# Mutating a minibinder against a stress-response A/B barrel protein

The target is a stress-response A/B barrel domain-containing protein from Bacillota.

Target sequence: MKHIVLIKLKERTEENQSAVAGILKKMNVLTIPYVHSFYVGEDFLNSDRSYDVLLEVDLDKNDLEKYASNPFHLMIKKEFAPYMDHSVTIDVD

Starting binder sequence: SSARRVRASEAELRRLAGYLRRLLRYGREEGEEAYRAAVENVEAVYELVGDQAPRLRRLIAAQ

All structures and binding outcomes here are computed predictions, not measurements.

## 1. Ala38Ile

Ala38, in the binder's second helix, only grazes target Pro71. Does the Ala38Ile variant still hold onto the target as well as the starting design?

Result: No, it is predicted to hold on far less well. No reliable bound arrangement emerges. Isoleucine is bulky and branches close to the backbone, so it may crowd this spot or strain the helix. Ala38 stays.

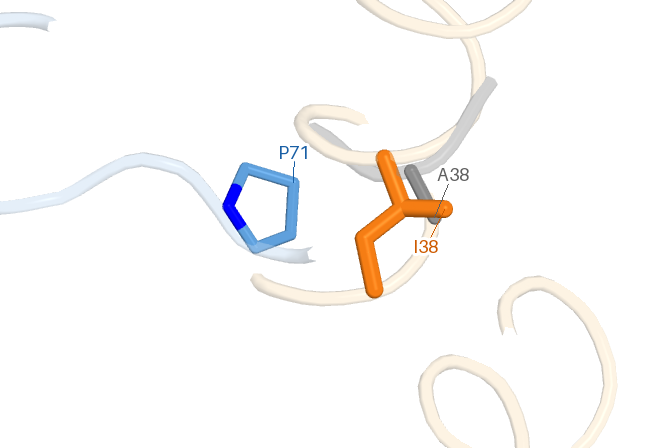
Ala38Ile laid onto the starting design's pose near target Pro71, with the old side chain gray, the new one orange and target residues blue. These views use one predicted model apiece and draw its polar contacts as dashes; only those that persist from model to model count as bonds in the text.

## 2. Arg15Thr

Arg15, in the binder's first helix, makes no lasting contact with the target. What is the consequence of Arg15Thr for target engagement?

Result: Stronger engagement is predicted, and Thr15 is carried forward. Threonine makes no lasting contact either, but binder Arg4 gains a hydrogen bond to the backbone of target Pro33. The benefit is probably indirect, perhaps through a shift in the loop that carries Arg4.

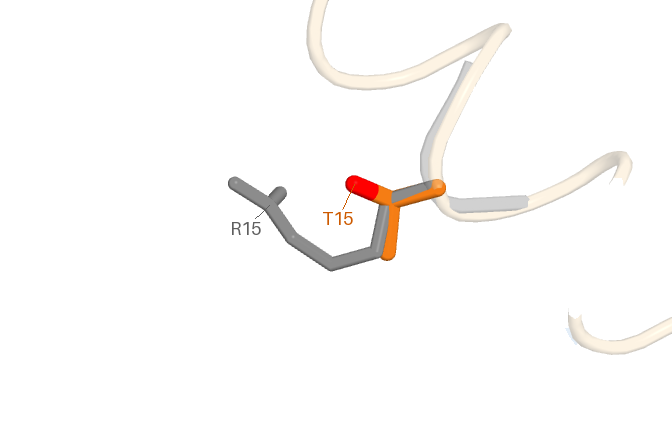
Arg15Thr, with no target residue close enough to be drawn.

## 3. Leu48Gln

Leu48, in the binder's second helix, rests against target Leu30 and Pro33. Is Leu48Gln an upgrade over the best design so far?

Result: No, it is a downgrade in predicted binding. Glutamine keeps Pro33 but loses Leu30, and binder Arg4 loses its hydrogen bond, although binder Val45 now reaches target Thr31. A polar amide is probably a poor cover for this nonpolar part of the target loop. Leu48 stays.

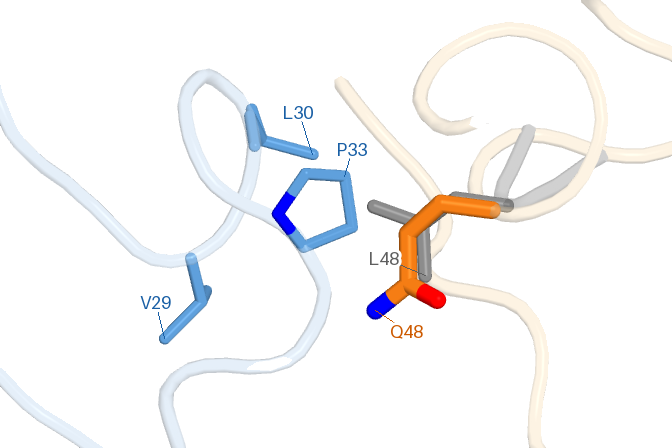
Leu48Gln beside target Val29, Leu30 and Pro33.

## 4. Ala37Tyr

Ala37, in the binder's second helix, sets its methyl group against target Pro71. Does the Ala37Tyr variant hold on as well as the best design so far?

Result: No, its predicted hold is much weaker. The variant cannot be placed on the target with confidence. Where a methyl group already reaches the proline, there is probably no room for an aromatic ring. Ala37 is retained.

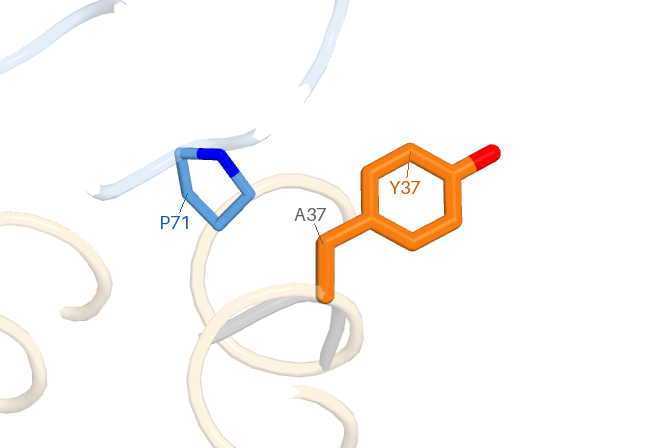
Ala37Tyr beside target Pro71.

## 5. Leu23Ala

Leu23, in the binder's first helix, lies against Pro71 and Phe72 of a target helix. What does Leu23Ala do to target engagement?

Result: Far weaker engagement is predicted. The modelling yields no dependable complex. Trimming leucine to a methyl group probably leaves a gap over two nonpolar rings and gives up the benefit of burying them. Leu23 stays.

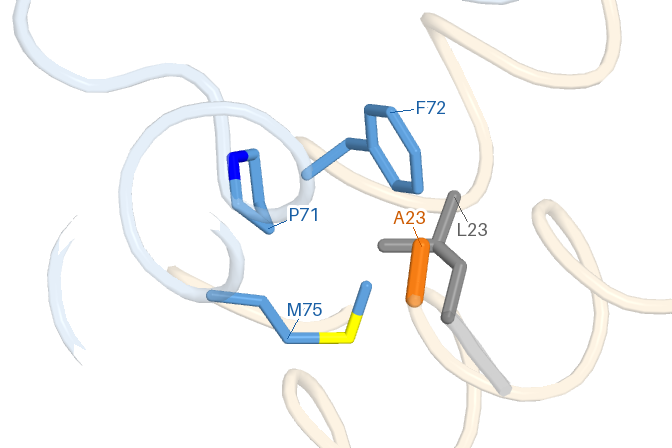
Leu23Ala with target Pro71, Phe72 and Met75.

## 6. Tyr19Leu

Tyr19, in the binder's first helix, touches target Lys26, Thr31 and Phe72. Is Tyr19Leu an upgrade for binding?

Result: Yes, it is a predicted upgrade, and Leu19 joins Thr15 in the best design so far. Leucine touches the same residues, so the contacts alone do not explain the gain. A compact nonpolar side chain may fit between them more comfortably, and leucine also tends to favor a helix.

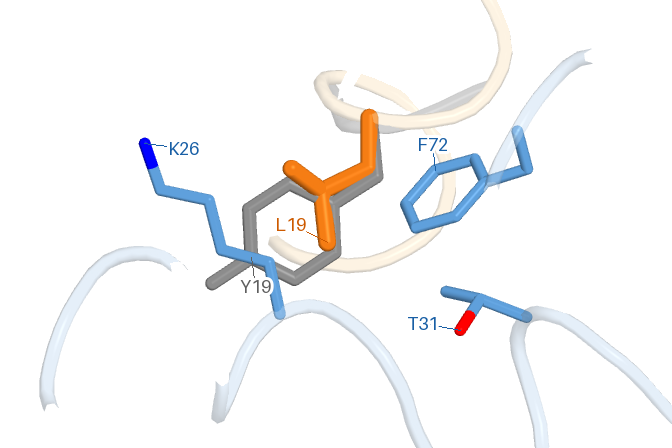
Tyr19Leu among target Lys26, Thr31 and Phe72.

## 7. Asn41Met

Asn41, in the binder's second helix, forms hydrogen bonds with target Asn70 and the backbone of target Thr31. Does the Asn41Met variant hold on as well as before?

Result: No, it is expected to hold on far less well. No trustworthy binding position is found. The methionine side chain cannot replace the amide's hydrogen bonds, which probably anchor the binder to two separate stretches of the target. Asn41 is kept.

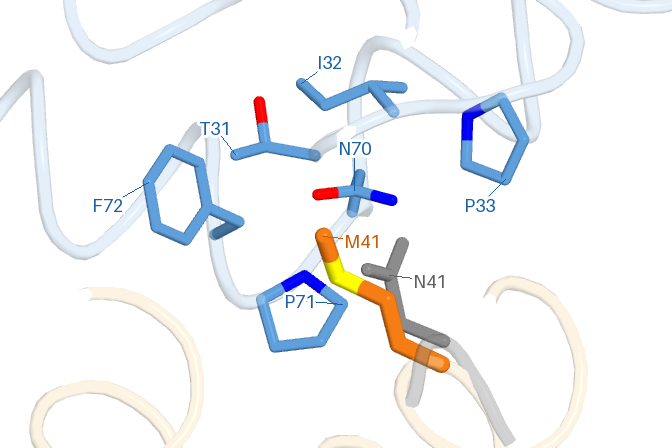
Asn41Met with nearby target residues, including Thr31, Pro33, Asn70 and Pro71.

## 8. Leu23Phe

Binder Leu23 covers target Pro71 and Phe72 from the first helix. How does Leu23Phe affect engagement?

Result: Predicted engagement is much weaker. The bound structure is too uncertain to show contacts. Phenylalanine is hydrophobic too, but its rigid ring may not fit. Since both alanine and phenylalanine fare badly, the site seems to select for leucine's size and shape. Leu23 stays.

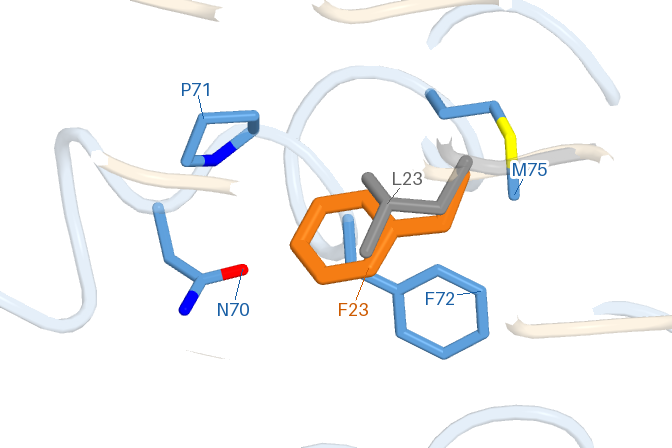
Leu23Phe with target Asn70, Pro71, Phe72 and Met75.

## 9. Leu16Glu

Leu16, in the binder's first helix, leans on target Leu30 and Thr31. Is Leu16Glu an upgrade over the best design so far?

Result: No, it is a sideways move in predicted binding, and Leu16 stays. Glutamate keeps Leu30, loses Thr31 and forms a hydrogen bond with target Asn28. Binder Arg4 gains a hydrogen bond to the backbone of target Val35, and binder Leu20 and Val45 pick up target Thr31 and Leu30, respectively. Meanwhile, binder Tyr26 loses target Leu74 and binder Leu48 loses target Leu30. The gains and losses plausibly cancel.

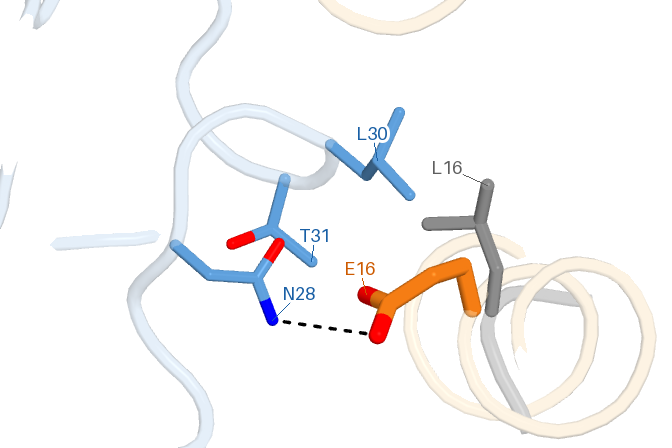
Leu16Glu beside target Asn28, Leu30 and Thr31.

## 10. Leu16Tyr

Leu16Tyr puts an aromatic ring where the binder's leucine meets target Leu30 and Thr31. Does this variant hold on as well as before?

Result: Yes, about as well in the prediction, though without a gain it is not adopted. Tyrosine keeps both contacts and adds packing and a hydrogen bond with target Asn28. Binder Leu20 and Val45 gain the same contacts as with glutamate, and binder Leu48 trades target Leu30 for Val29. Binder Val6 and Tyr26 lose target Leu30 and Leu74, respectively. Position 16 seems to have room for varied side chains, with the interface adjusting around them.

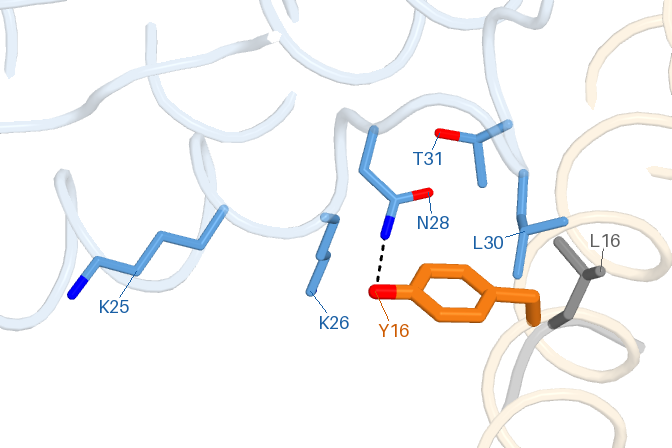
Leu16Tyr with target Lys25, Lys26, Asn28, Leu30 and Thr31.

## 11. Leu19Met

Leu19, in the binder's first helix, sits among target Lys26, Thr31 and Phe72. What is the consequence of Leu19Met for engagement?

Result: Much weaker engagement is expected. Methionine reaches the same target residues, so the contacts leave the drop unexplained. Its flexible, unbranched chain may fill the space less snugly or cost more to hold still. Leu19 is retained.

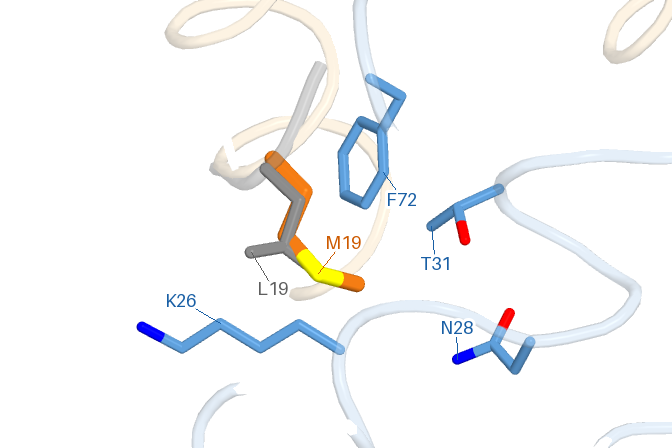
Leu19Met among target Lys26, Asn28, Thr31 and Phe72.

## 12. Arg22Glu

Arg22, in the binder's first helix, touches target Met75 and forms a salt bridge with target Glu79, but lies near the positive charge of target Lys26. Is Arg22Glu an upgrade for binding?

Result: Yes, it is a computed upgrade, and Glu22 is carried forward with Thr15 and Leu19. Glutamate keeps the Met75 contact and reverses the charge pattern, forming a salt bridge with Lys26 while lying near the negative Glu79. Each version has an attraction and a repulsion, so the outcome suggests that pairing with Lys26 matters more.

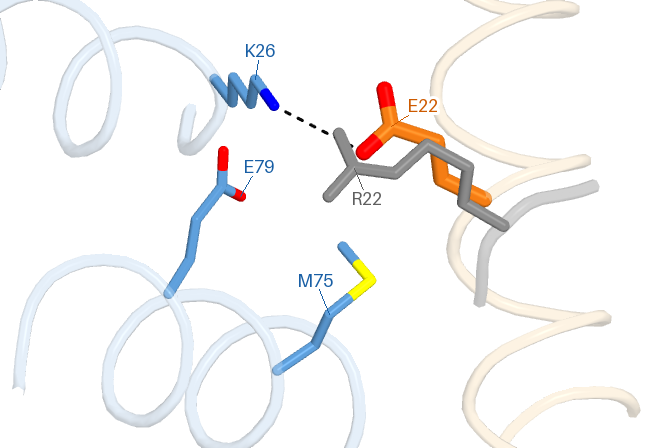
Arg22Glu with target Lys26, Met75 and Glu79.

## 13. Leu48Tyr

Binder Leu48 meets Leu30 and Pro33 of the target loop. Does the Leu48Tyr variant hold on as well as the best design so far?

Result: No, it is predicted to hold on less well. Tyrosine keeps both contacts, but as with glutamine, binder Val45 gains target Thr31 while binder Arg4 loses its hydrogen bond to target Pro33. Both replacements may shift how the binder sits on this loop. Leu48 stays.

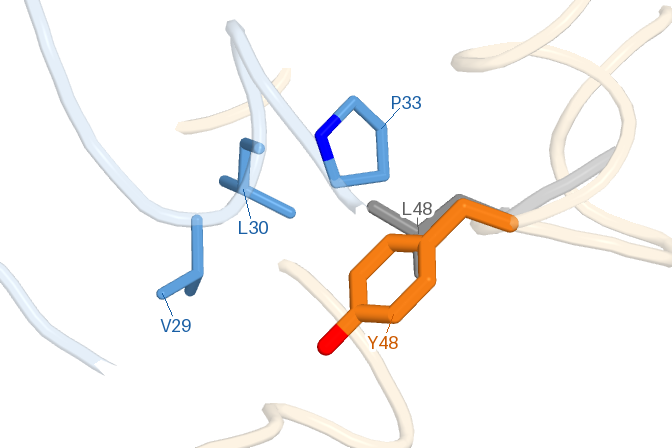
Leu48Tyr beside target Val29, Leu30 and Pro33.

## 14. Ala38Ser

Binder Ala38 makes only glancing contact with target Pro71. What does Ala38Ser do to engagement?

Result: Essentially no change in engagement is predicted. Serine brushes Pro71 just as lightly. Unlike isoleucine, it is probably small enough to fit, but its hydroxyl finds no partner on the target. Ala38 is kept.

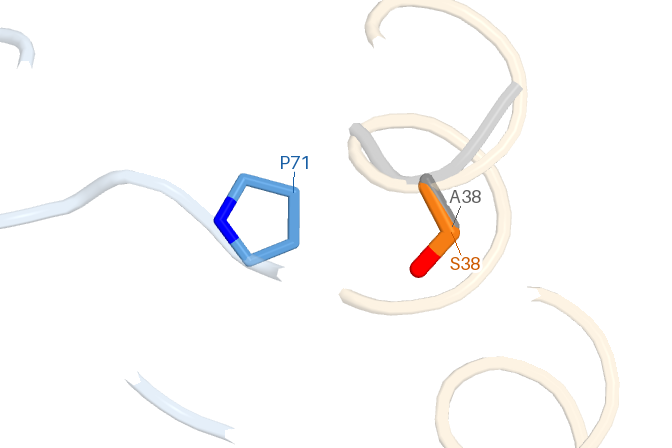
Ala38Ser near target Pro71.

## 15. Tyr26Met

Tyr26, in the binder's first helix, spans Leu74 and Met75 on a target helix. Is Tyr26Met an upgrade over the best design so far?

Result: No, it is a large downgrade in predicted binding. Methionine touches only Met75, and binder Glu22 loses both its salt bridge with target Lys26 and its proximity to target Glu79. The broad ring may cover this nonpolar surface better and help keep the first helix in position. Tyr26 stays.

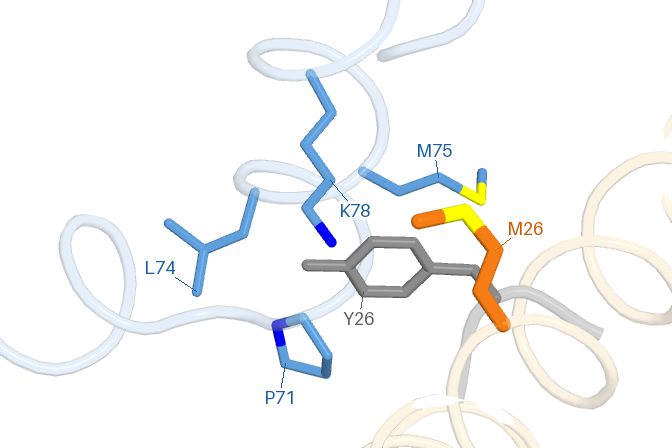
Tyr26Met with target Pro71, Leu74, Met75 and Lys78.

## 16. Asn41Gln

Binder Asn41 bridges target Asn70 and the target Thr31 backbone through hydrogen bonds, and Asn41Gln lengthens it by one carbon. Does this variant hold on as well as before?

Result: No, its modelled hold is weaker. Glutamine keeps the hydrogen bonds and adds contact with target Pro71, while binder Leu23 gains target Met75. However, binder Leu16 loses target Thr31 and binder Val45 loses target Pro33. The longer amide may preserve its bonds by nudging the binder off the target loop. Asn41 is retained.

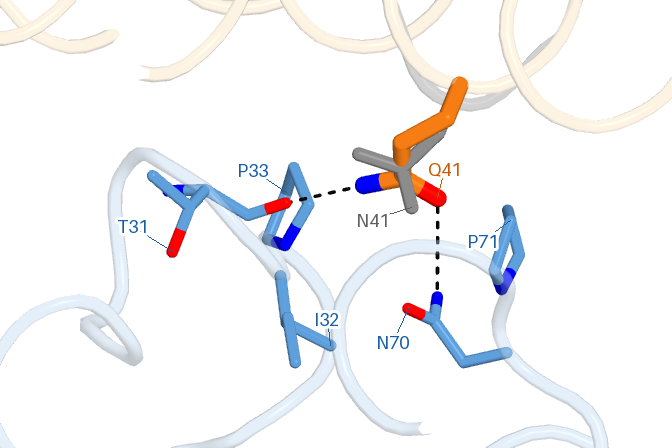
Asn41Gln with target Thr31, Ile32, Pro33, Asn70 and Pro71.

## 17. Ala38Pro

Ala38 lies within the binder's second helix, just in reach of target Pro71. How does Ala38Pro affect engagement?

Result: Far weaker engagement is predicted. Binder Pro38 and Asn41 both settle against target Pro71, and binder Glu22 adds packing with target Lys26, while binder Tyr26 loses target Leu74. Proline lacks the backbone hydrogen that a helix needs, so distortion probably outweighs the added contacts. Ala38 stays.

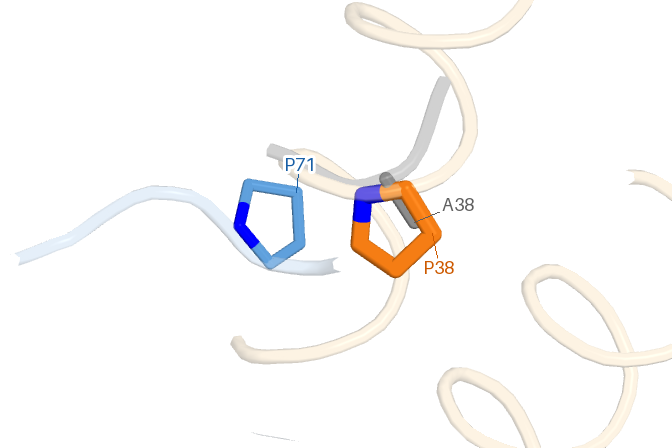
Ala38Pro near target Pro71.

## 18. Val45Phe

Val45, in the binder's second helix, rests on target Pro33. Is Val45Phe an upgrade for binding?

Result: No, the prediction is a steep downgrade. The ring reaches target Leu30, Thr31, Pro33 and Phe72. Binder Leu23 gains target Met75, and binder Tyr26 and Glu30 press against target Lys78. Yet binder Val6, Leu16 and Ala37 lose target Leu30, Thr31 and Pro71, respectively. Phenylalanine may act as a wedge, collecting contacts while displacing others. Val45 is kept.

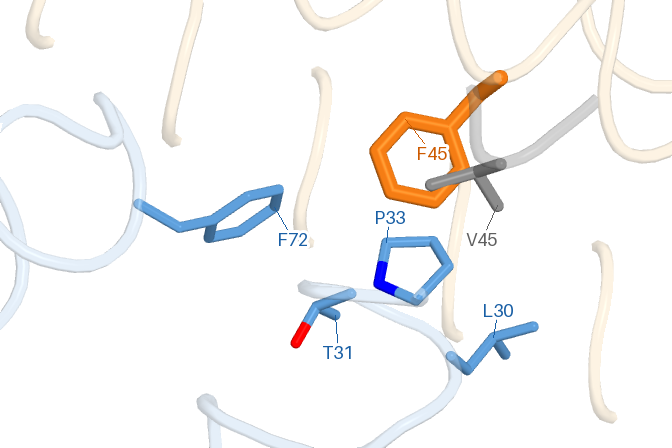
Val45Phe among target Leu30, Thr31, Pro33 and Phe72.

## The final design and what the target wants

The best design overall carries Arg15Thr, Tyr19Leu and Arg22Glu. It is predicted to bind far better than the starting design, and its interface is modelled with confidence.

Final binder sequence: SSARRVRASEAELRTLAGLLRELLRYGREEGEEAYRAAVENVEAVYELVGDQAPRLRRLIAAQ

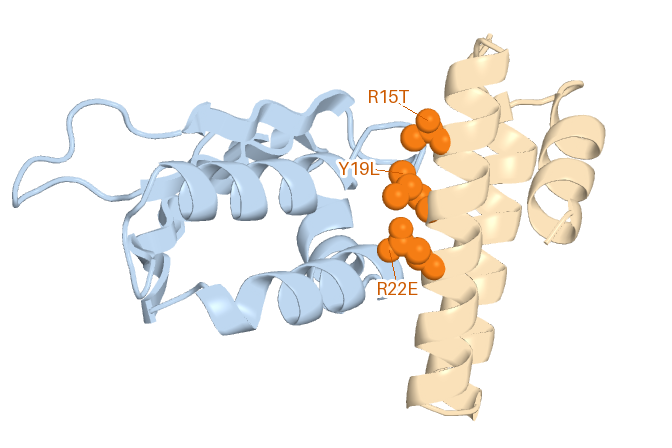
The whole final complex, with the target pale blue, the binder pale orange and the side chains that differ from the start as orange spheres.

The predictions favor closely fitted nonpolar side chains over the target's Leu30 to Pro33 loop and its Pro71 to Met75 helical surface. On the binder, that means leucine at 19, 23 and 48, tyrosine at 26, valine at 45 and a small alanine at 37. Among polar contacts, they favor the short amide of binder Asn41 between target Thr31 and Asn70, and glutamate at binder position 22 facing target Lys26.

Binder Arg4, Val6 and Glu30 also contact the target, the last through a salt bridge with target Lys78, but no mutation tests them. Threonine is preferred to arginine at binder position 15, apparently indirectly. Position 16 accepts leucine, glutamate or tyrosine, and position 38 accepts alanine or serine.

The predictions argue against added bulk at binder positions 37, 38 and 45, proline at 38, a smaller or aromatic residue at 23, methionine at 19, 26 or 41, and glutamine or tyrosine at 48. On this target, they favor a good fit over extra contacts.